The target is an ATPase from Gammaproteobacteria, possibly a single domain of it.

Target sequence: MRLIFMGSNTLAEGFALLGFETFPNATLETVENVLSELLKKQSKALVFLEDSLTTGSAFLQARSEATGIIITEIPALNKPDSYKPSVEELVEKVLGSAVL

Starting minibinder sequence: DNILREILEELKKEYKEVMEKKGKVSKDKKKELIEKIEILIAGIADAVVYVVYNVPDDEKIKKLEEIKELLKETVELLEEVYDAN

Here is the predicted structure of the unmutated complex.
Amino acid sequence: MRLIFMGSNTLAEGFALLGFETFPNATLETVENVLSELLKKQSKALVFLEDSLTTGSAFLQARSEATGIIITEIPALNKPDSYKPSVEELVEKVLGSAVL
Amino acid sequence: DNILREILEELKKEYKEVMEKKGKVSKDKKKELIEKIEILIAGIADAVVYVVYNVPDDEKIKKLEEIKELLKETVELLEEVYDAN
Repeated sequence: MRLIFMGSNTLAEGFALLGFETFPNATLETVENVLSELLKKQSKALVFLEDSLTTGSAFLQARSEATGIIITEIPALNKPDSYKPSVEELVEKVLGSAVL
Repeated sequence: DNILREILEELKKEYKEVMEKKGKVSKDKKKELIEKIEILIAGIADAVVYVVYNVPDDEKIKKLEEIKELLKETVELLEEVYDAN
């Protein structure tokens, strides 16, 4: 399975350390080209995509259930110190109970 | 990170129980597991973003390596569920 990140240069550096194939400063054209290649080759991939890039025909096709491409959307952040992970939502959706 | 690890271990347990019963996964159960794994992956992505923006550079690499291990195990589970018959 390919691990792909497309977004800002700052996040791309972090994801590269995790072993991701990264496309720093990605544009909508970058995303369309990469997703089109994955669809054409029927590749399995986990794609982390900044939410400003979540548009286009290849993106919509890749979101279909039959592709084997999983897209995880990352909210665009202008103030990193205001970022708040929704861990409580994760616990509720997956475990079904309040734990802490 | 501790909560994300707990979620991963619960998903591993759920998958193992299904495979021990029948040696395969129904289409409905496969979809359910993949959806839960996708939610976990979104949480891991959030953790990476947090570390990149909020952790000093000399601690950042260590934190990302911890997250890398969690992500590696999560992707391995996802691949197993995808390939299950």

All structures and binding outcomes here come from computation rather than experiment.

The first trial makes two substitutions in the binder, I41L and E79L. I41, in helix 2, rests against target L46 and F48, while E79, in helix 3, hydrogen-bonds to the backbone of target M1. Against the target, this form is predicted to perform on a par with the starting design, which remains the incumbent. L41 keeps only L46, and L79 touches M1 without the hydrogen bond, so neither lost interaction seems essential.

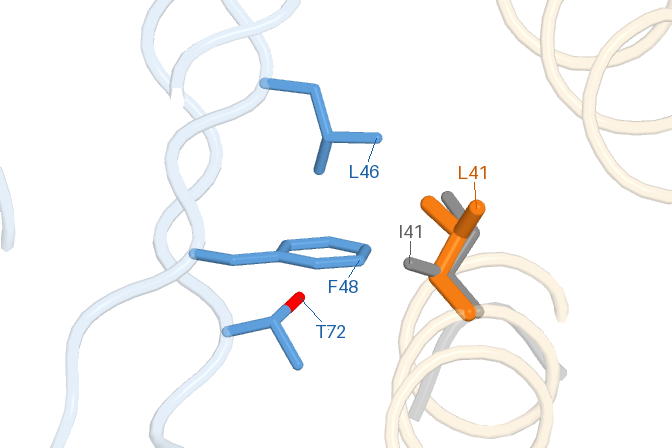
I41L beside target L46, F48 and T72, with the old side chain gray, the new one orange and target residues blue. Here and below, any dashes link polar atoms that lie close in one sampled model; the text counts only contacts that most of the models share.

The next trial pairs N54S with K68L. N54 grazes target P80 and D81, and K68 lies against target L18. The binder with both substitutions matches the incumbent in predicted binding and is set aside. S54 stays peripheral and L68 still meets L18, suggesting that lysine's hydrocarbon stem already supplies what leucine offers.

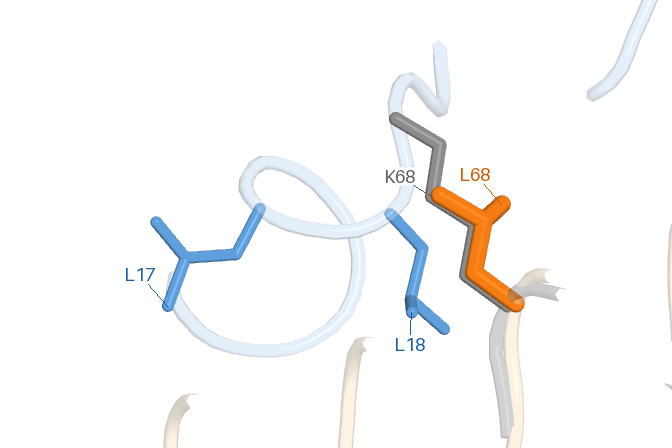
K68L near target L17 and L18.

K31H and L40Y both fall in helix 2, where K31 has no stable partner and L40 only brushes target L90. In the model, the pair appears to be neutral and is not kept. H31 finds no partner either, and Y40 merely skims L90 and V94, so the extra bulk probably buries little.

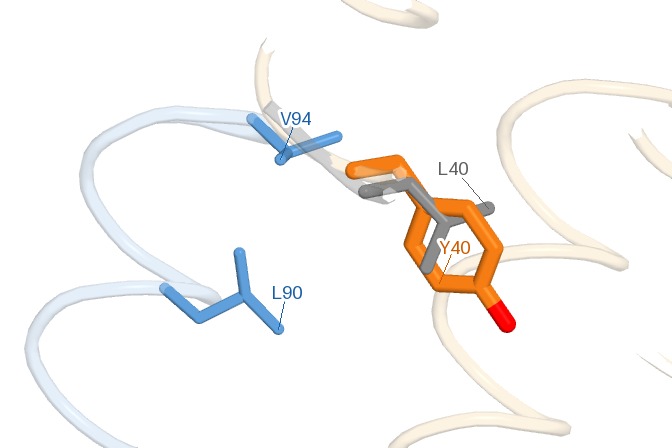
L40Y near target L90 and V94.

I39M and D46P come next. I39 contacts target L90, K93 and V94; D46 lies against target P85 and hydrogen-bonds to target Y83. When they are introduced, the predicted complex is about as tight as before, and the incumbent stands. M39 shifts to E89 and L90, while P46 touches Y83 without the hydrogen bond. New contacts elsewhere, including binder L40 with target L90, may offset the losses.

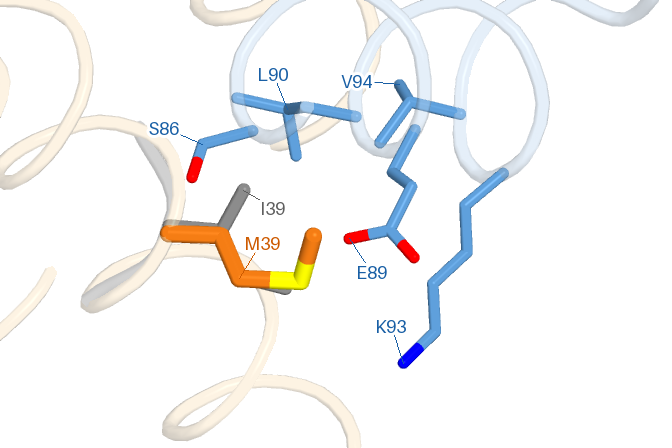
I39M among target S86, E89, L90, K93 and V94.

Another trial combines I7V and Y82M. I7, in helix 1, sits on target L90 and V94, and Y82, in helix 3, on target M1 and I70. The predicted interaction benefits, and this variant becomes the incumbent. V7 adds L95 to its partners, while M82 keeps M1 and exchanges I70 for G68. Slimmer nonpolar side chains may settle more easily here, though neither substitution is tested alone.

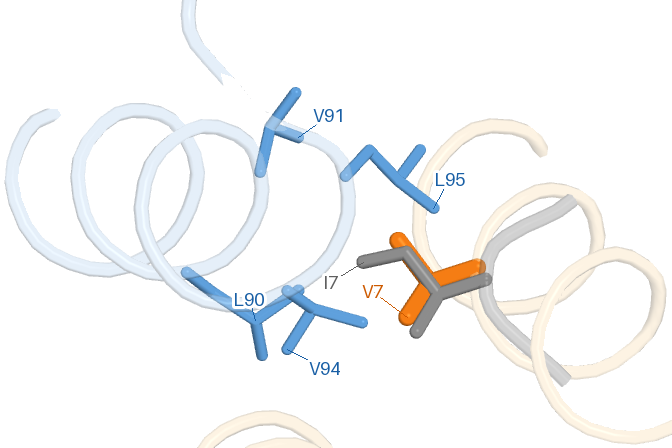
I7V beside target L90, V91, V94 and L95.

L71Y and D83W enlarge two residues of helix 3. L71 contacts target F20, and D83 forms a salt bridge with target K44. Together they strongly disfavor predicted binding and are discarded. Y71 reaches target L3, F20, L46 and F48, and W83 lies against K44 with no charge to pair. Crowding a polar hydroxyl among hydrophobic residues could be costly, as could losing the salt bridge.

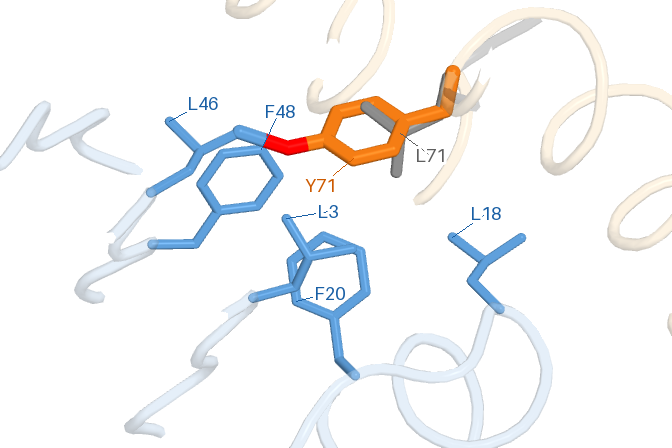
L71Y among target L3, L18, F20, L46 and F48.

K36E and K68R alter residues that touch target V94 and L18, respectively. This form is predicted to perform as well as the incumbent, which stays. R68 keeps L18, and E36 meets L90 and forms a salt bridge with target K93. Binder V7 and L11 lose target V94, however, so rearranged packing may cancel any gain from the charge pair.

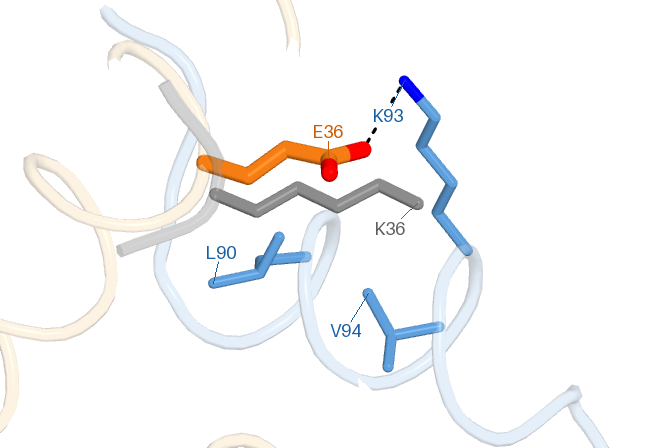
K36E near target L90, K93 and V94.

L71Y returns, now with E38Q. In the incumbent, L71 touches target F20 and E38 touches target I70. The binder with this pair is predicted to underperform the incumbent and is dropped. Q38 retains I70, while Y71 leaves F20 for L18 and F48. Two losses sharing tyrosine suggest that it fits this hydrophobic site poorly, although its companions may contribute.

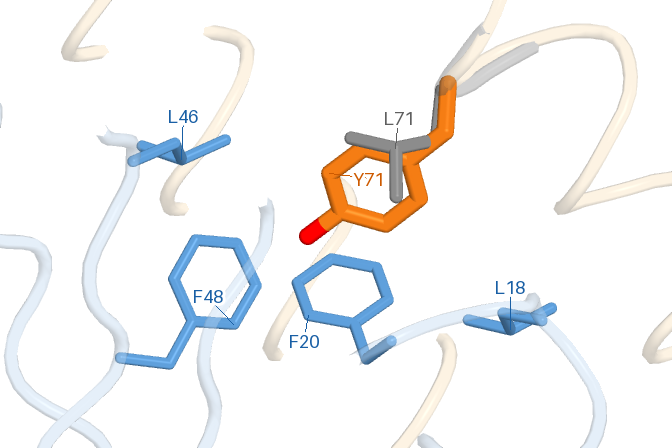
L71Y beside target L18, F20, L46 and F48.

The following trial tests E10S and L71M, replacing residues that rest on target L95 and F20, respectively. By computation the combination appears neutral, and it is not adopted. S10 hardly reaches L95, while M71 keeps F20 and adds F48. A flexible, nonpolar methionine plausibly adapts to this site more readily than a rigid tyrosine.

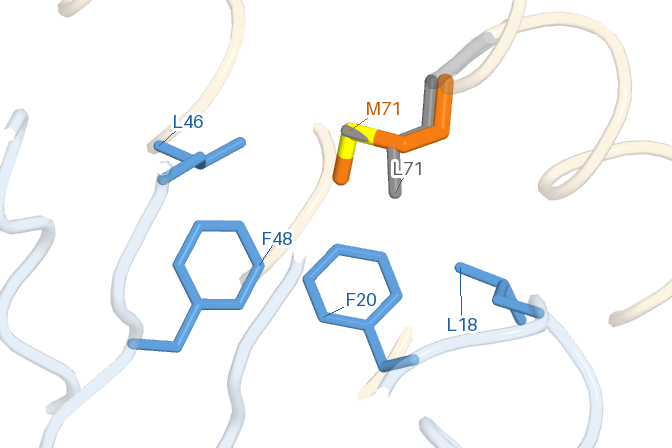
L71M beside target L18, F20, L46 and F48.

I3F and E79W introduce aromatic rings. I3 contacts target V87, and E79 hydrogen-bonds to the backbone of target M1. With both present, the modelled complex is weaker, so neither is kept. F3 adds V91 and W79 touches M1 and K44, but binder L78 and M82 both lose target M1. Since the hydrogen bond seemed dispensable with L79, disruption by bulk is the likelier explanation.

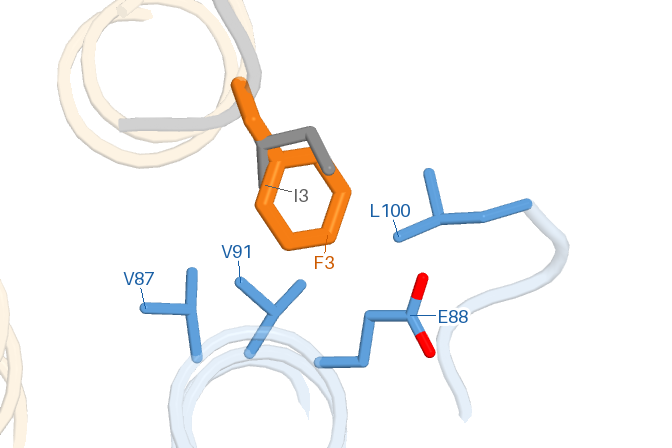
I3F near target V87, E88, V91 and L100.

V7I restores the original isoleucine, accompanied by D83E. V7 contacts target L90, V94 and L95, and D83 pairs with target K44. The predicted interaction is essentially unaffected, and the incumbent holds. I7 gives up L95 and E83 only grazes K44. This hints that M82 mattered more than V7 in the earlier gain, and that the salt bridge is expendable.

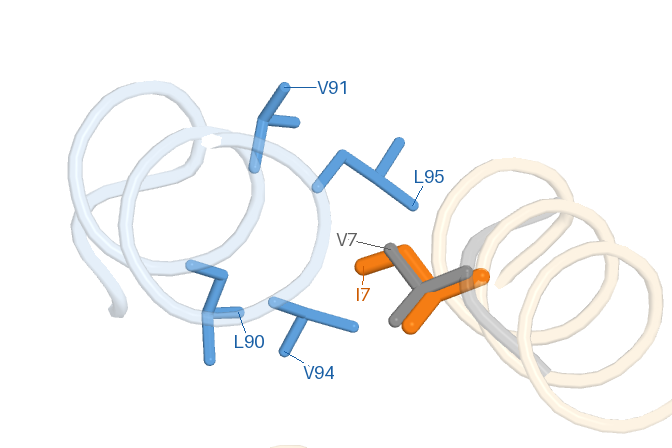
V7I beside target L90, V91, V94 and L95.

G43F and V48A enlarge one helix 2 position and shrink another. G43 scarcely touches target Y83 and L90, while V48 contacts target F15 and L18. The pair favors predicted binding and forms the new incumbent. F43 spreads over target P85, S86 and L90, A48 keeps F15, and binder K36 gains a hydrogen bond to the backbone of target V94. The ring probably fills space that glycine left empty, though alanine may also help the helix sit closer.

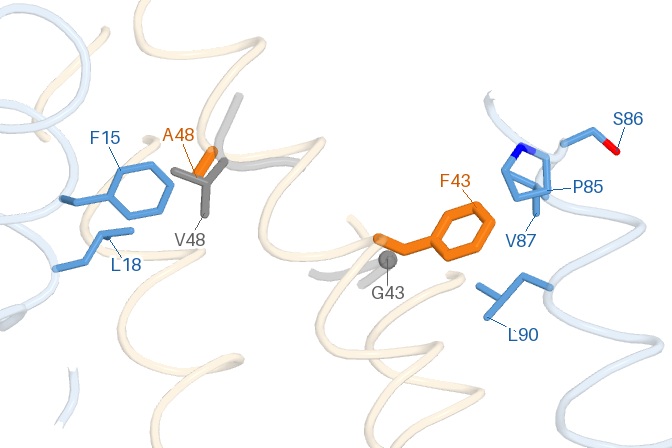
G43F and V48A with target F15, L18, P85, S86, V87 and L90.

F43Q is then tried with L64V. F43 covers target P85, S86 and L90, and L64, in helix 3, meets target L17 and L18. This form is predicted to perform worse than the incumbent and is rejected. V64 keeps both partners, whereas Q43 loses P85, and the hydrogen bond from binder K36 disappears. That is consistent with a preference for a broad nonpolar side chain at 43, although V64 could share the cost.

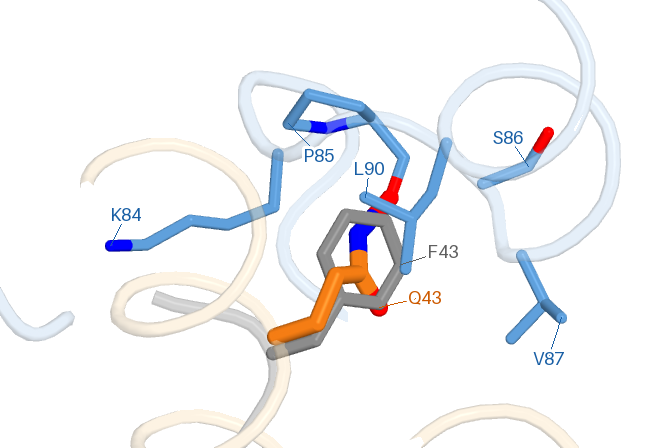
F43Q near target K84, P85, S86, V87 and L90.

E38Y and D46Y place two tyrosines on helix 2. E38 contacts target I70, while D46 by now only brushes target P75. The resulting binder falls short of the incumbent in predicted binding and is not retained. Y38 keeps I70 and Y46 reaches target Y83 and P85, but binder I3, V75 and M82 each lose a partner. The rings may disturb the seating of the other helices.

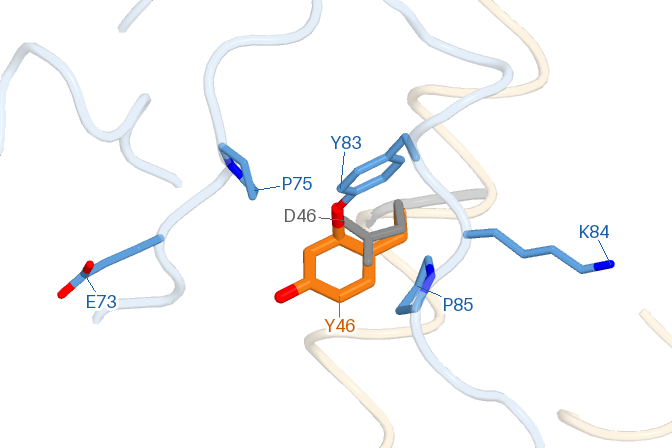
D46Y near target E73, P75, Y83, K84 and P85.

In the K30R and A42K trial, K30 starts with no lasting contact and A42 just reaches target T72. The substitutions appear neutral in the prediction and are left behind. R30 remains unengaged, while K42 lies along T72 and hydrogen-bonds to the backbone of target E73. Immobilizing and partly desolvating a lysine may cost as much as the bond returns.

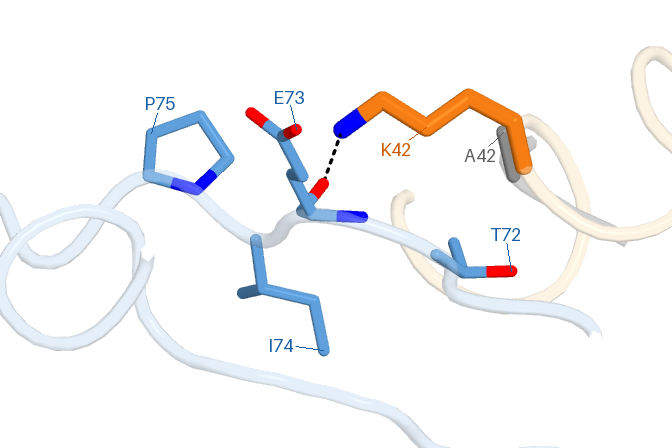
A42K beside target T72, E73, I74 and P75.

E38F is combined with V49L. E38 lies on target I70, and V49 nestles among target L11, F15 and I74. When these are introduced, the predicted complex is far weaker, and both are abandoned. The model cannot place this binder reliably, so there are no contacts to explain the result. Leucine may overfill the valine's site, but every replacement of E38 has also come in a losing pair.

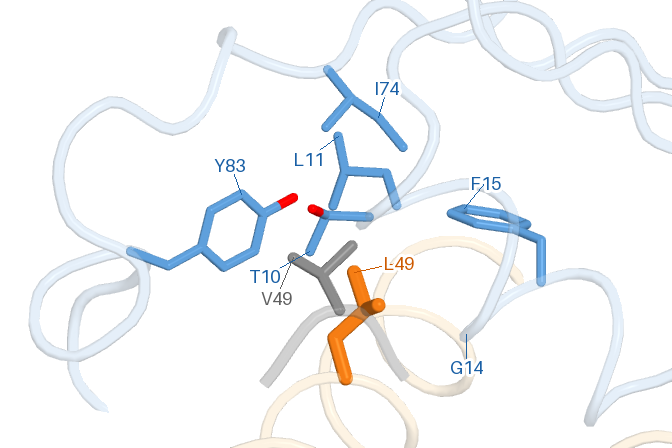
V49L with target T10, L11, G14, F15, I74 and Y83.

A47S and V52I follow, both in helix 2. A47 has no steady partner, and V52 touches target T10 and L11. The modelled interaction benefits, making this variant the incumbent. S47 remains out of contact, while I52 lies across target L11, G14 and F15. Isoleucine's extra carbon plausibly fills the hollow over G14, making it the likelier contributor, though it is not tested alone.

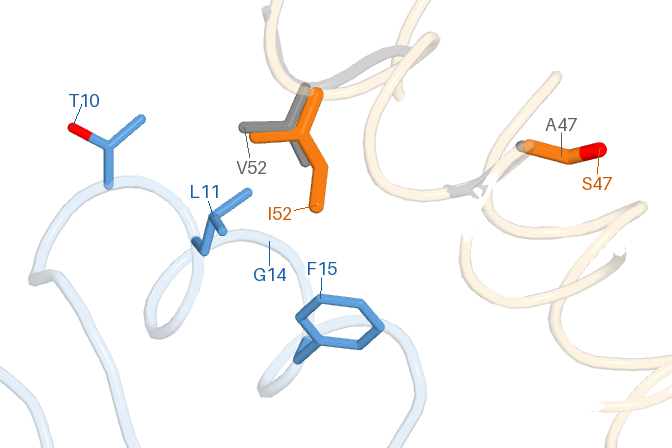
V52I and A47S with target T10, L11, G14 and F15.

E10F and K36L replace two charged residues. E10 contacts target L95, and K36 rests on target V94 and hydrogen-bonds to its backbone. The pair has a neutral influence on predicted binding and is not carried forward. F10 moves to V94 and A98, and L36 touches V94 and S97. Added hydrophobic contact perhaps only compensates for the lost hydrogen bond.

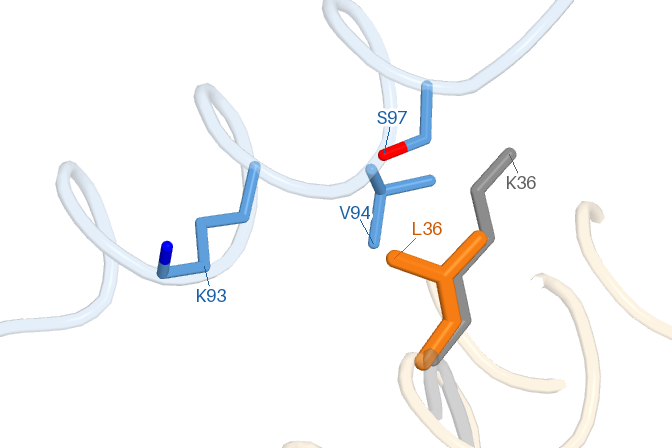
K36L near target K93, V94 and S97.

The best design overall carries I7V, G43F, A47S, V48A, V52I and Y82M. Its interface is modelled with confidence, and it is predicted to bind far better than the starting design.

Final sequence: DNILREVLEELKKEYKEVMEKKGKVSKDKKKELIEKIEILIAFIADSAVYVIYNVPDDEKIKKLEEIKELLKETVELLEEVMDAN

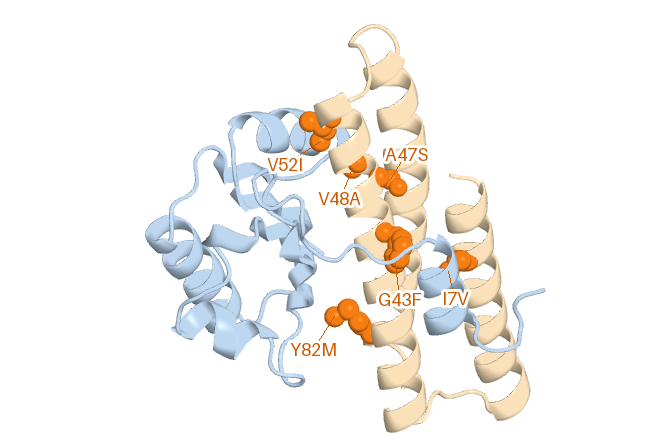
The final complex, with the target pale blue, the binder pale orange and side chains that differ from the start as orange spheres.

For this target, the predictions favor a closely fitted, largely hydrophobic interface. On binder helix 2, they favor an aromatic ring at 43 over target P85, S86 and L90, with alanine at 48, valine at 49 and isoleucine at 52 around target L11, G14 and F15. Aliphatic residues at 3, 7, 11 and 39 cover the target helix running from V87 to V94, and I41 meets target L46 and F48. On helix 3, leucine or methionine suits 71 against target F20, L64 covers target L17 and L18, and L78 and M82 flank target M1.

Extra polar contacts from 36 or 42 bring no predicted gain, and those from 79 and 83 seem replaceable. The predictions favor keeping glutamate at 38 and caution against tyrosine at 46 or 71, leucine at 49, glutamine at 43, valine at 64, and large rings at 3, 79 or 83, although all were tested in pairs. Added bulk seems most useful where it fills an empty space without displacing neighboring contacts.